# Nanobody mutations against a Streptomyces chagasin domain protein

The target is a proteinase inhibitor I42 chagasin domain-containing protein from Streptomyces.

Target sequence: MGGSVGEVRVSARDSLVRVRAGDDVVVELPENPSTGYRWEITGIEGLDVTGDDHTPAPPGPAGAELVGAGGTRVLRLRAEKAGEGRLELAYRRPWEAEGENEGEYALRVTVV

Starting nanobody, numbered sequentially along the chain: QVQLQESGGGLVQAGGSLRLSCAASGNTFSINTMGWYRQAPGKERELVASISDTGRTNYADSVKGRFTISRDNAKNTVYLQMNSLKPEDTAVYYCAAGESGAIFFKHLREEDFDYWGQGTQVTVSS

Predicted complex (target, then binder):
């Protein structure tokens, strides 16, 4: 369907996605802020960040929040122009030296 | 549907150098991580080095400062430059490649790699 603005969701396993110009790309990655590790943007081209949230893990039994439970980082990106976009993230503690990344995420976005 | 082809193994004296190559072919646009594993007789296979498609590297402690992983994205080829070789480096070396967008460097496991080469023997004589 031409002309519709859509939303495409991606997760840790996704490294490549195809979207239409004007679509949102929603990136959902595991993140446990209680460890001090956070996903930090280290590179971005052809995409605009329009949202950046963290959704805590669901409460445990009896509604209590579980200590150490992870959550989900939710980054919302807008793909404005046709072409190639990219997003690069590092999973690290902000106070640790470069080269201490626990992980990284790379996404290539083909915008049509 | 990705195929990996290793080359460059052989026999070398201790203190010498070898350069391993691994060419990827097929549907390679989805490859985010390439790396080298090795397995000596009677030992578990271990990660030697890995490199992401942005060039970030990780090394086993036993090879840091001696081995260098590099990647030529235009050729879809990864290299392992092995210097100051020791008899303990004797093993079959396997190229591996993974498609996941996320890489957790300190927790890379064999199941994080989707494709494997057939292996190339490296023998370091004393």
């Amino acid at each position: 369907m031409g002309g519709s603005v859509g939303e495409v969701r991606v997760s840790a396993r996704d490294s490549l996605v195809r979207v239409r110009a004007g679509d949102d790309v929603v990136v959902e990655l595991p993140e446990n802020p209680s460890t001090g590790y956070r996903w930090e943007i280290t590179g971005i081209e052809g995409l605009d960040v329009t949202g950046d949230d963290h959704t805590p893990a669901p409460p445990g039994p009896a509604g209590a929040e579980l200590v150490g439970a992870g959550g989900t980082r939710v980054l919302r990106l807008r793909a404005e122009k046709a072409g190639e976009g990219r997003l690069e993230l590092a999973y690290r503690r902000p106070w640790e030296a470069e080269g201490e990344n626990e992980g990284e995420y790379a996404l290539r976005v083909t915008v049509v | 549907q990705v195929q990996l082809q290793e080359s460059g193994g052989g026999l070398v004296q201790a203190g010498g150098s070898l350069r391993l190559s691994c060419a990827a072919s097929g549907n390679t646009f989805s490859i985010n991580t390439m790396g080298w594993y090795r397995q000596a007789p009677g030992k578990e296979r271990e990660l030697v080095a890995s490199i992401s498609d942005t060039g970030r590297t990780n090394y086993a402690d036993s090879v840091k400062g001696r081995f260098t992983i590099s990647r030529d994205n235009a050729k879809n080829t990864v290299y392992l430059q092995m210097n100051s070789l020791k008899p303990e480096d004797t093993a079959v070396y396997y190229c591996a490649a993974g498609e996941s967008g996320a890489i957790f460097f300190k927790h890379l496991r064999e199941e994080d790699f989707d494709y494997w080469g057939q292996g190339t023997q490296v023998t370091v004589s004393s």

All structures and binding effects here are computed, and would need confirming by experiment.

## Ser52 to Asp, Gly101 to Phe

Binder Ser52 in CDR2 grazes target Glu104, while Gly101 in CDR3 forms backbone hydrogen bonds with target Ala12, Arg13 and Ala106. What happens when they become Asp and Phe?

The pair is predicted to impair binding, and no reliable complex emerges. The ring may crowd the backbone pairing, or Asp may repel Glu104.

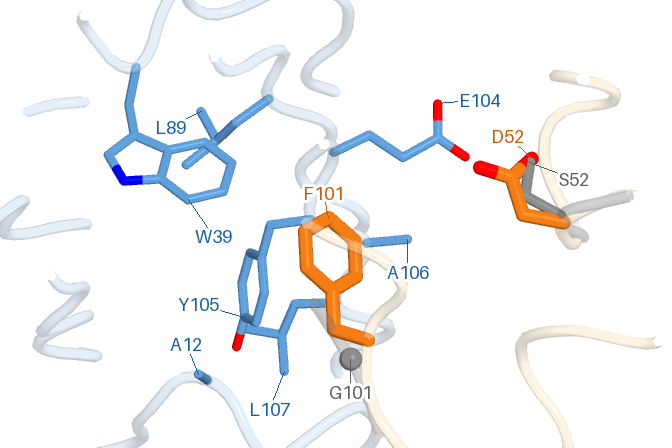
Gly101 to Phe and Ser52 to Asp, overlaid on the parent pose near target Ala12, Glu104 and Ala106, with old side chains gray, new ones orange and target residues blue. Each close-up shows one of several predicted models, with close polar atoms joined by dashes; the text follows the consensus of the predictions, so the two can differ.

## Phe29 to Ala, Asn32 to Ala, Phe104 to Gly

Binder Phe29 brushes target Leu16 and Arg108, Asn32 brushes Ser15, and Phe104 rests against Pro30, Trp39 and Tyr91. What does trimming all three do?

The variant underperforms in silico, with its placement uncertain. Losing Phe104's aromatic packing is a plausible cause, though it is not tested alone.

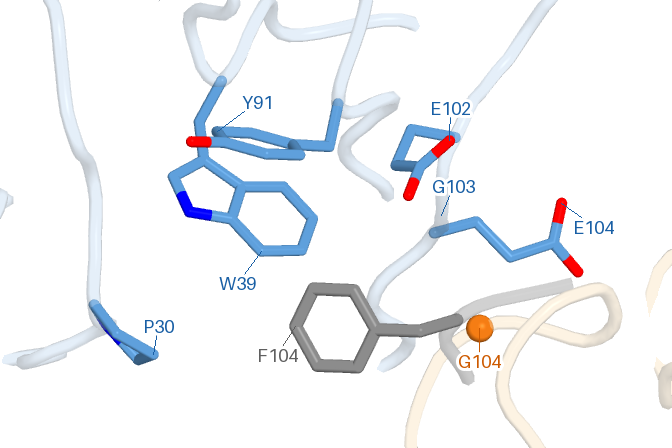
Phe104 to Gly, overlaid on the parent pose beside target Pro30, Trp39 and Tyr91.

## Asn32 to Leu, Glu99 to Leu, Ser100 to Asp

Binder Glu99 hydrogen-bonds through its backbone to target Ser15. Asn32 skims that serine, as does Ser100, which also skims Ala12 and Arg13. How do two leucines and an aspartate fare?

They are expected to hurt. No dependable binding geometry results, so the cause is unclear.

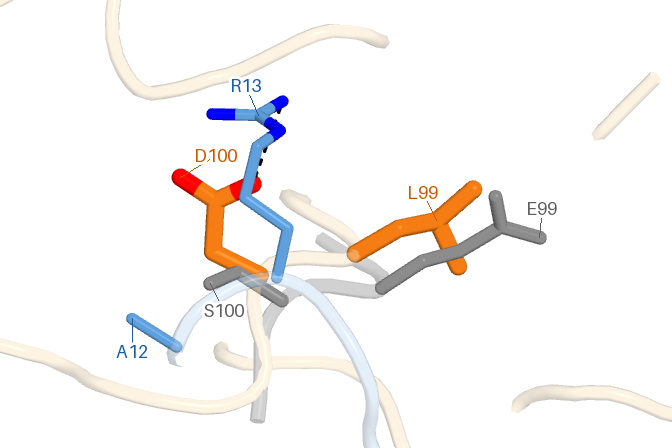
Ser100 to Asp and Glu99 to Leu near target Ala12 and Arg13.

## Asn32 to Tyr, Ala102 to Gln

Binder Asn32 lies lightly against target Ser15, while Ala102 pairs backbones with target Ala12 and nestles against Ala12 and Tyr105. What follows when both grow?

The change is computed to be unfavorable, leaving the docking unresolved. Gln may be too long for alanine's niche.

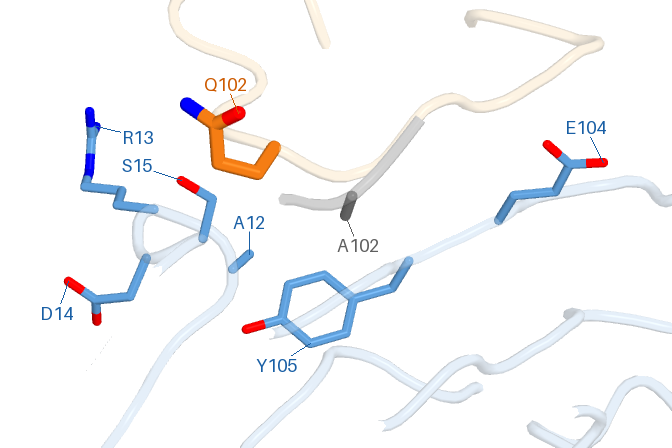
Ala102 to Gln near target Ala12 and Tyr105.

## Phe29 to Tyr, Ser52 to Thr

Binder Phe29 makes slight contact with target Leu16 and Arg108, and Ser52 with target Glu104. What do an added hydroxyl and methyl change?

The pair is predicted to be tolerated, with no clear gain, so the parent sequence stays. Tyr29 packs against both neighbors and makes a backbone hydrogen bond to Arg108, while Thr52 has no lasting contact. Extra contacts need not mean a better design.

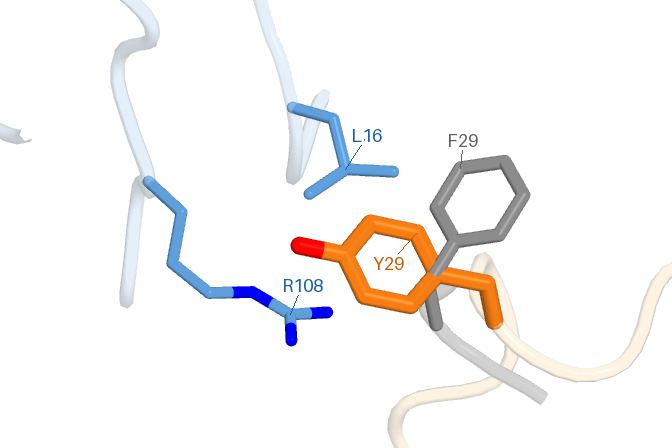
Phe29 to Tyr beside target Leu16 and Arg108.

## Ile31 to Leu, Ile103 to Val, His107 to Ser

Binder Ile31 has no regular target partner, Ile103 pairs backbones with target Glu104, and His107 hydrogen-bonds to target Glu102. How does this combination compare?

It outperforms in silico and becomes the parent sequence. Val103 keeps the pairing, as suits a residue that favors strands. Leu31 and Ser107 make no persistent contact, while binder Arg56 now meets target Asn101. These contacts do not readily explain the gain.

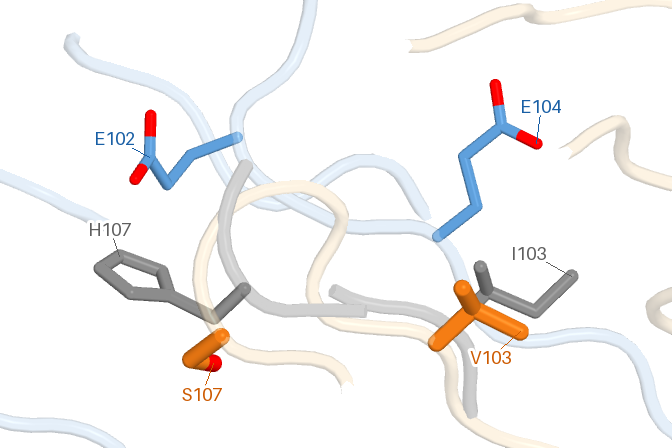
Ile103 to Val and His107 to Ser near target Glu102 and Glu104.

## Thr28 to Ile, Asp53 to Ser, Phe105 to Leu

Binder Thr28 and Asp53 lack stable target contacts. Phe105 pairs backbones with target Glu102 and lies across Glu102, Gly103 and Glu104. What comes of replacing all three?

The variant is predicted to improve binding greatly, and all three mutations are carried forward. None of the new residues holds a steady contact. However, binder Arg56 trades packing against target Glu100 and Asn101 for salt bridges to Glu102 and Glu104, and binder Phe104 exchanges target Pro30 for Glu102. Removing a ring and a negative charge may let the loops settle against this acidic surface.

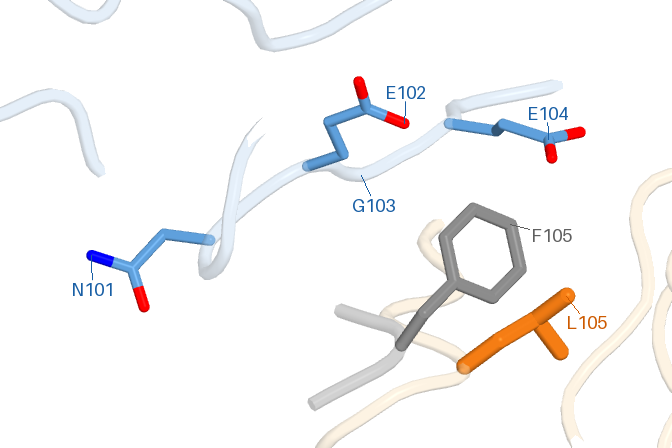
Phe105 to Leu beside target Glu102, Gly103 and Glu104.

## Gly101 to Ser, Asp114 to Asn

Binder Gly101 bonds to the backbones of target Ala12 and Ala106, and Asp114 forms a salt bridge with target Arg13. Do two modest substitutions matter?

They are predicted to be severely damaging, and the complex becomes uncertain. Even serine may crowd position 101, although the lost charge could contribute.

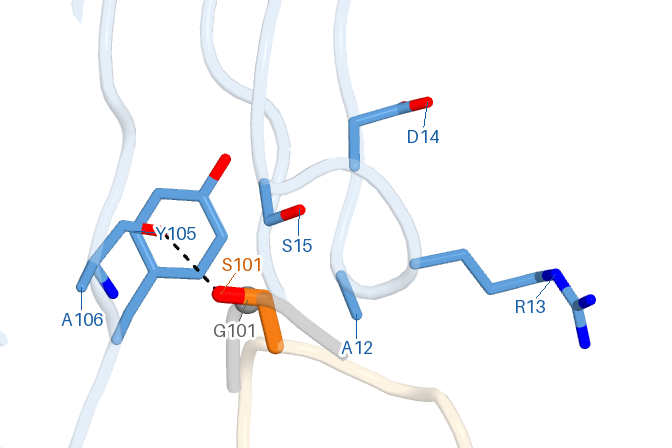
Gly101 to Ser near target Ala12 and Ala106.

## Phe29 to Tyr, Lys106 to Asp

Binder Phe29 grazes target Arg108. Lys106 forms a salt bridge with target Glu98, hydrogen-bonds to the Gly99 backbone and leans on Glu100. How do Tyr and Asp perform here?

Together they are computed to be unfavorable. Tyr29 makes a backbone hydrogen bond to Arg108, but Asp106 merely brushes target Glu102, and binder Arg56 loses its bridge to that glutamate. Since Tyr29 appeared earlier in a neutral variant, charge reversal beside an acidic loop is the likelier cause.

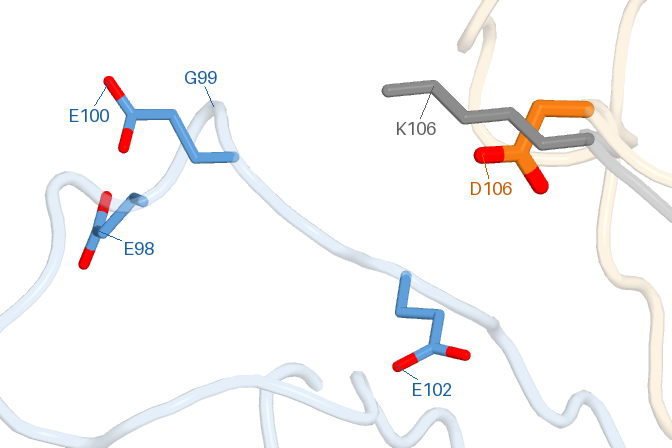
Lys106 to Asp near target Glu98, Gly99, Glu100 and Glu102.

## Ser52 to Lys, Ser100 to Lys

Binder Ser52 now hydrogen-bonds to target Glu104, and Ser100 to the backbone of target Ala12. What if both become lysine?

The variant underperforms badly in silico and finds no convincing placement. Position 52 may need a small side chain, even beside a glutamate, but the two effects cannot be separated.

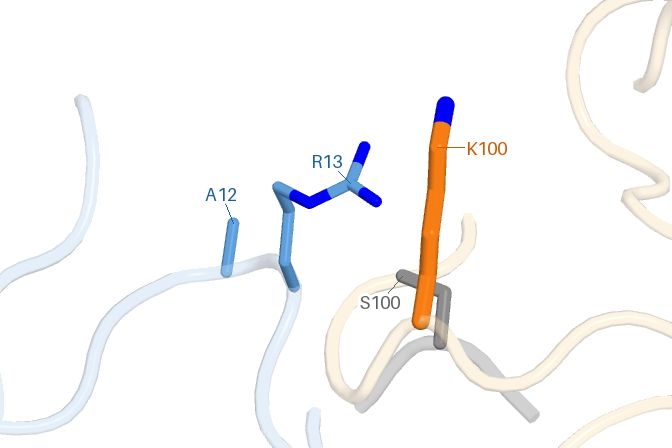
Ser100 to Lys near target Ala12 and Arg13.

## Arg56 to Asp, Phe104 to Leu

Binder Arg56 bridges target Glu102 and Glu104 despite lying near the like-charged Arg92. Phe104 sits against target Trp39, Tyr91, Glu102 and Gly103. What do Asp and Leu bring?

They are expected to hurt substantially, with no trustworthy complex. Asp would face two glutamates, and Leu lacks a flat ring for the aromatic patch, so either could be responsible.

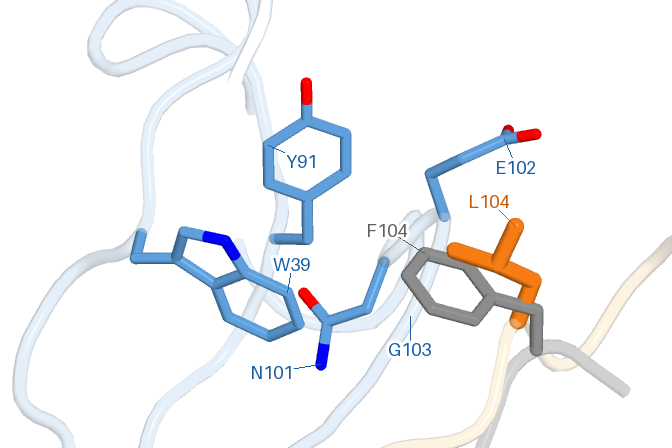
Phe104 to Leu beside target Trp39 and Tyr91.

## Arg56 to Ser, Val103 to Ala, Asp114 to Tyr

Binder Arg56 forms salt bridges with target Glu102 and Glu104, Val103 pairs backbones with Glu104, and Asp114 bridges to target Arg13. How does the interface respond to replacing them?

Binding is predicted to be strongly impaired, and the docking is doubtful. These salt bridges are no longer possible, and alanine may support the strand pairing less well.

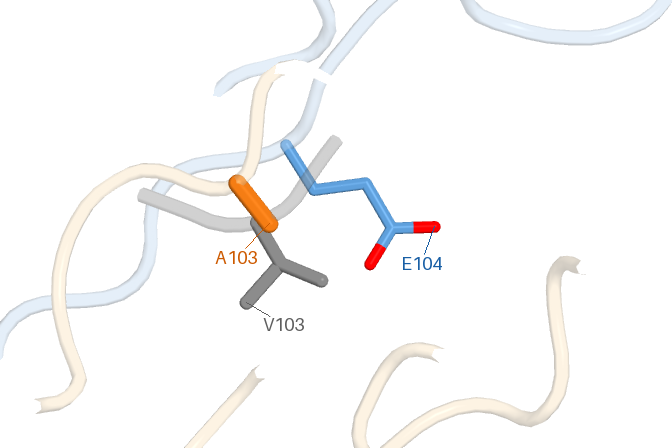
Val103 to Ala beside target Glu104.

## Asn32 to Tyr, Ser100 to Arg

Binder Asn32 skims target Ser15 and Ala106, while Ser100 hydrogen-bonds to the target's Ala12 backbone. What do two large side chains do here?

They are predicted to be advantageous, and both join the parent sequence. Arg100 packs against target Arg13, which loses its bridge to binder Asp114, and Tyr32 has no lasting contact. In CDR1, Ser30 gains a hydrogen bond to target Arg108, and Leu31 settles against target Leu16 and Arg108. This added packing may outweigh the lost bridge. Positive charge alone is a doubtful explanation, given the earlier Lys100 variant.

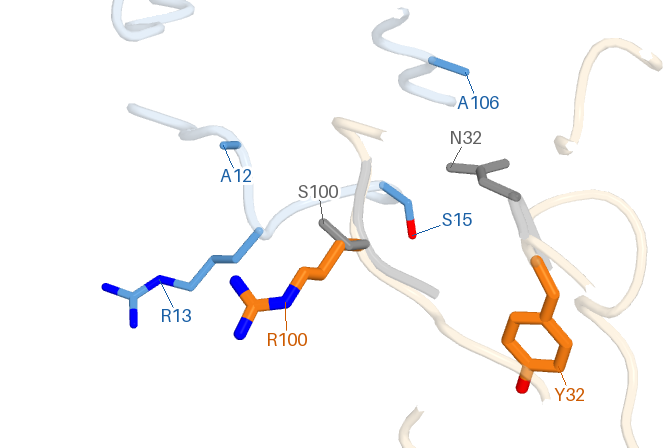
Ser100 to Arg and Asn32 to Tyr near target Ala12, Arg13, Ser15 and Ala106.

## Gly101 to Met, Leu105 to Arg

Binder Gly101 bonds to the backbones of target Ala12 and Ala106, and Leu105 only brushes target Glu102 and Glu104. How do Met and Arg fit?

The pair is computed to be highly unfavorable, without a credible bound arrangement. Arg would seem to suit the glutamates, so crowding at 101 is the stronger suspect, consistent with the Phe and Ser variants.

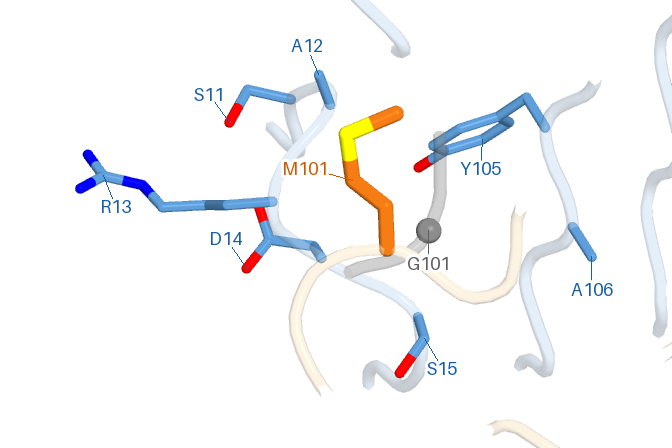
Gly101 to Met, overlaid on the parent pose near target Ala12 and Ala106.

## Arg56 to Asn, Leu105 to Ile, Lys106 to Ser

Binder Arg56 bridges to target Glu104, Leu105 grazes Glu102 and Glu104, and Lys106 bonds to the Gly99 backbone while resting on Glu100. Can neutral residues serve instead?

The variant is predicted to be very damaging. Asn56 still packs against Glu104 and hydrogen-bonds to it, but Ile105 and Ser106 make only glancing contacts. Losing two positive charges beside an acidic surface probably accounts for the drop.

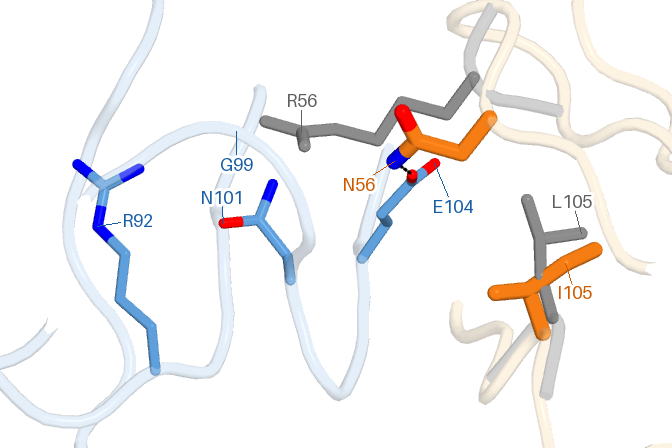
Arg56 to Asn and Leu105 to Ile near target Arg92, Asn101 and Glu104.

## Val103 to Tyr, Phe104 to Glu, Lys106 to Asp

Binder Val103 pairs with target Glu104, Phe104 covers target Trp39 and Tyr91, and Lys106 contacts target Gly99 and Glu100. What results from a new ring and two acids?

This variant underperforms by a wide margin in silico, and its position is unresolved. It likely sacrifices aromatic packing while adding repulsion from the target's glutamates.

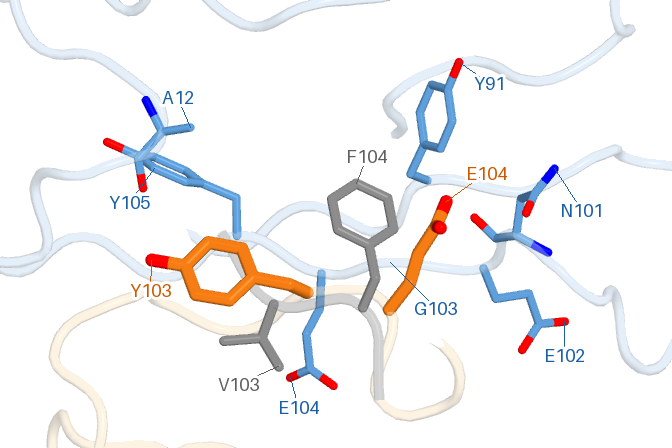
Phe104 to Glu and Val103 to Tyr, overlaid on the parent pose near target Tyr91, Glu102 and Glu104.

## Leu31 to Asp, Arg56 to Phe, Phe104 to Ile

Binder Leu31 lies against target Leu16 and Arg108, Arg56 bridges to target Glu104, and Phe104 meets target Trp39 and Tyr91. How does this set of replacements fare?

It is expected to hurt greatly, yielding no reliable structure. Hydrophobic packing, a salt bridge and an aromatic contact are all at stake, so no single cause stands out.

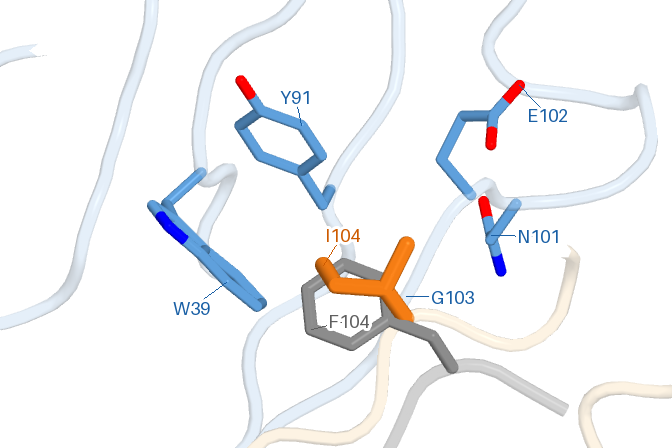
Phe104 to Ile beside target Trp39 and Tyr91.

## Ile28 to Tyr, Ser53 to Tyr, Val103 to Ala

Binder Ile28 brushes target Leu16, Ser53 brushes target Ala106, and Val103 pairs backbones with target Glu104. What happens with two tyrosines and an alanine?

The combination is predicted to impair binding sharply, with the complex left in doubt. Tyr53 may be too bulky, or Ala103 may loosen the pairing.

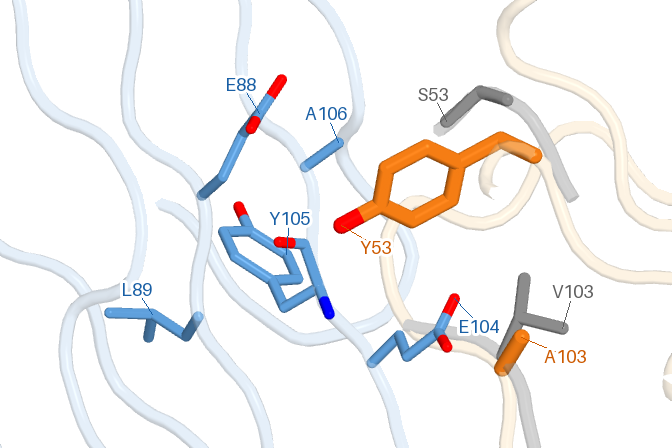
Ser53 to Tyr and Val103 to Ala near target Glu88, Glu104 and Ala106.

## What this target wants

The best design is the variant that adds Asn32 to Tyr and Ser100 to Arg, retaining Ile28, Leu31, Ser53, Val103, Leu105 and Ser107. It far outperforms the start in silico, with a confidently modelled interface.

Its sequence: QVQLQESGGGLVQAGGSLRLSCAASGNIFSLYTMGWYRQAPGKERELVASISSTGRTNYADSVKGRFTISRDNAKNTVYLQMNSLKPEDTAVYYCAAGERGAVFLKSLREEDFDYWGQGTQVTVSS

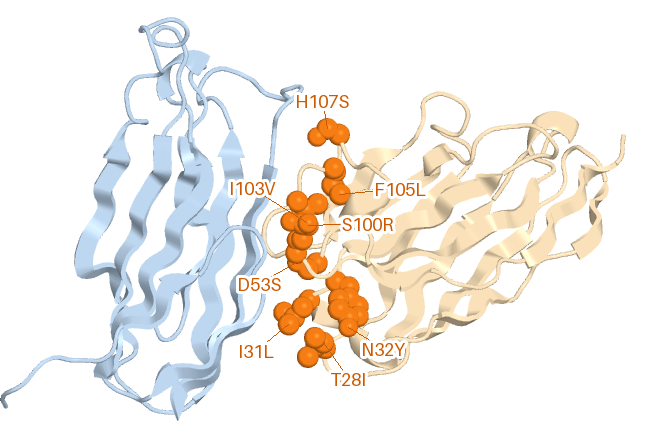
The whole final complex, with the target pale blue, the binder pale orange and side chains that differ from the start as orange spheres.

Because mutations come in groups, preferences at single positions remain inferences. The predictions favor a CDR3 that pairs its backbone with target Ala12, Glu104 and Ala106, using Gly101, a small Ala102 and a branched Val103. Next to these, binder Phe104 supplies an aromatic ring for target Trp39 and Tyr91.

Around this core, they favor positive binder residues facing the target's glutamates: Arg56 by Glu104 and Lys106 by Glu100. Small polar Ser52 and Thr54 also hydrogen-bond to target Glu104. At the edges, binder Ser30 and hydrophobic Leu31 engage target Arg108, Leu31 also covers Leu16, and binder Arg100 rests on target Arg13.

The predictions argue against any side chain at binder position 101, bulk at 52 or 102, alanine at 103, loss of the ring at 104, and neutral or acidic replacements at 56 and 106.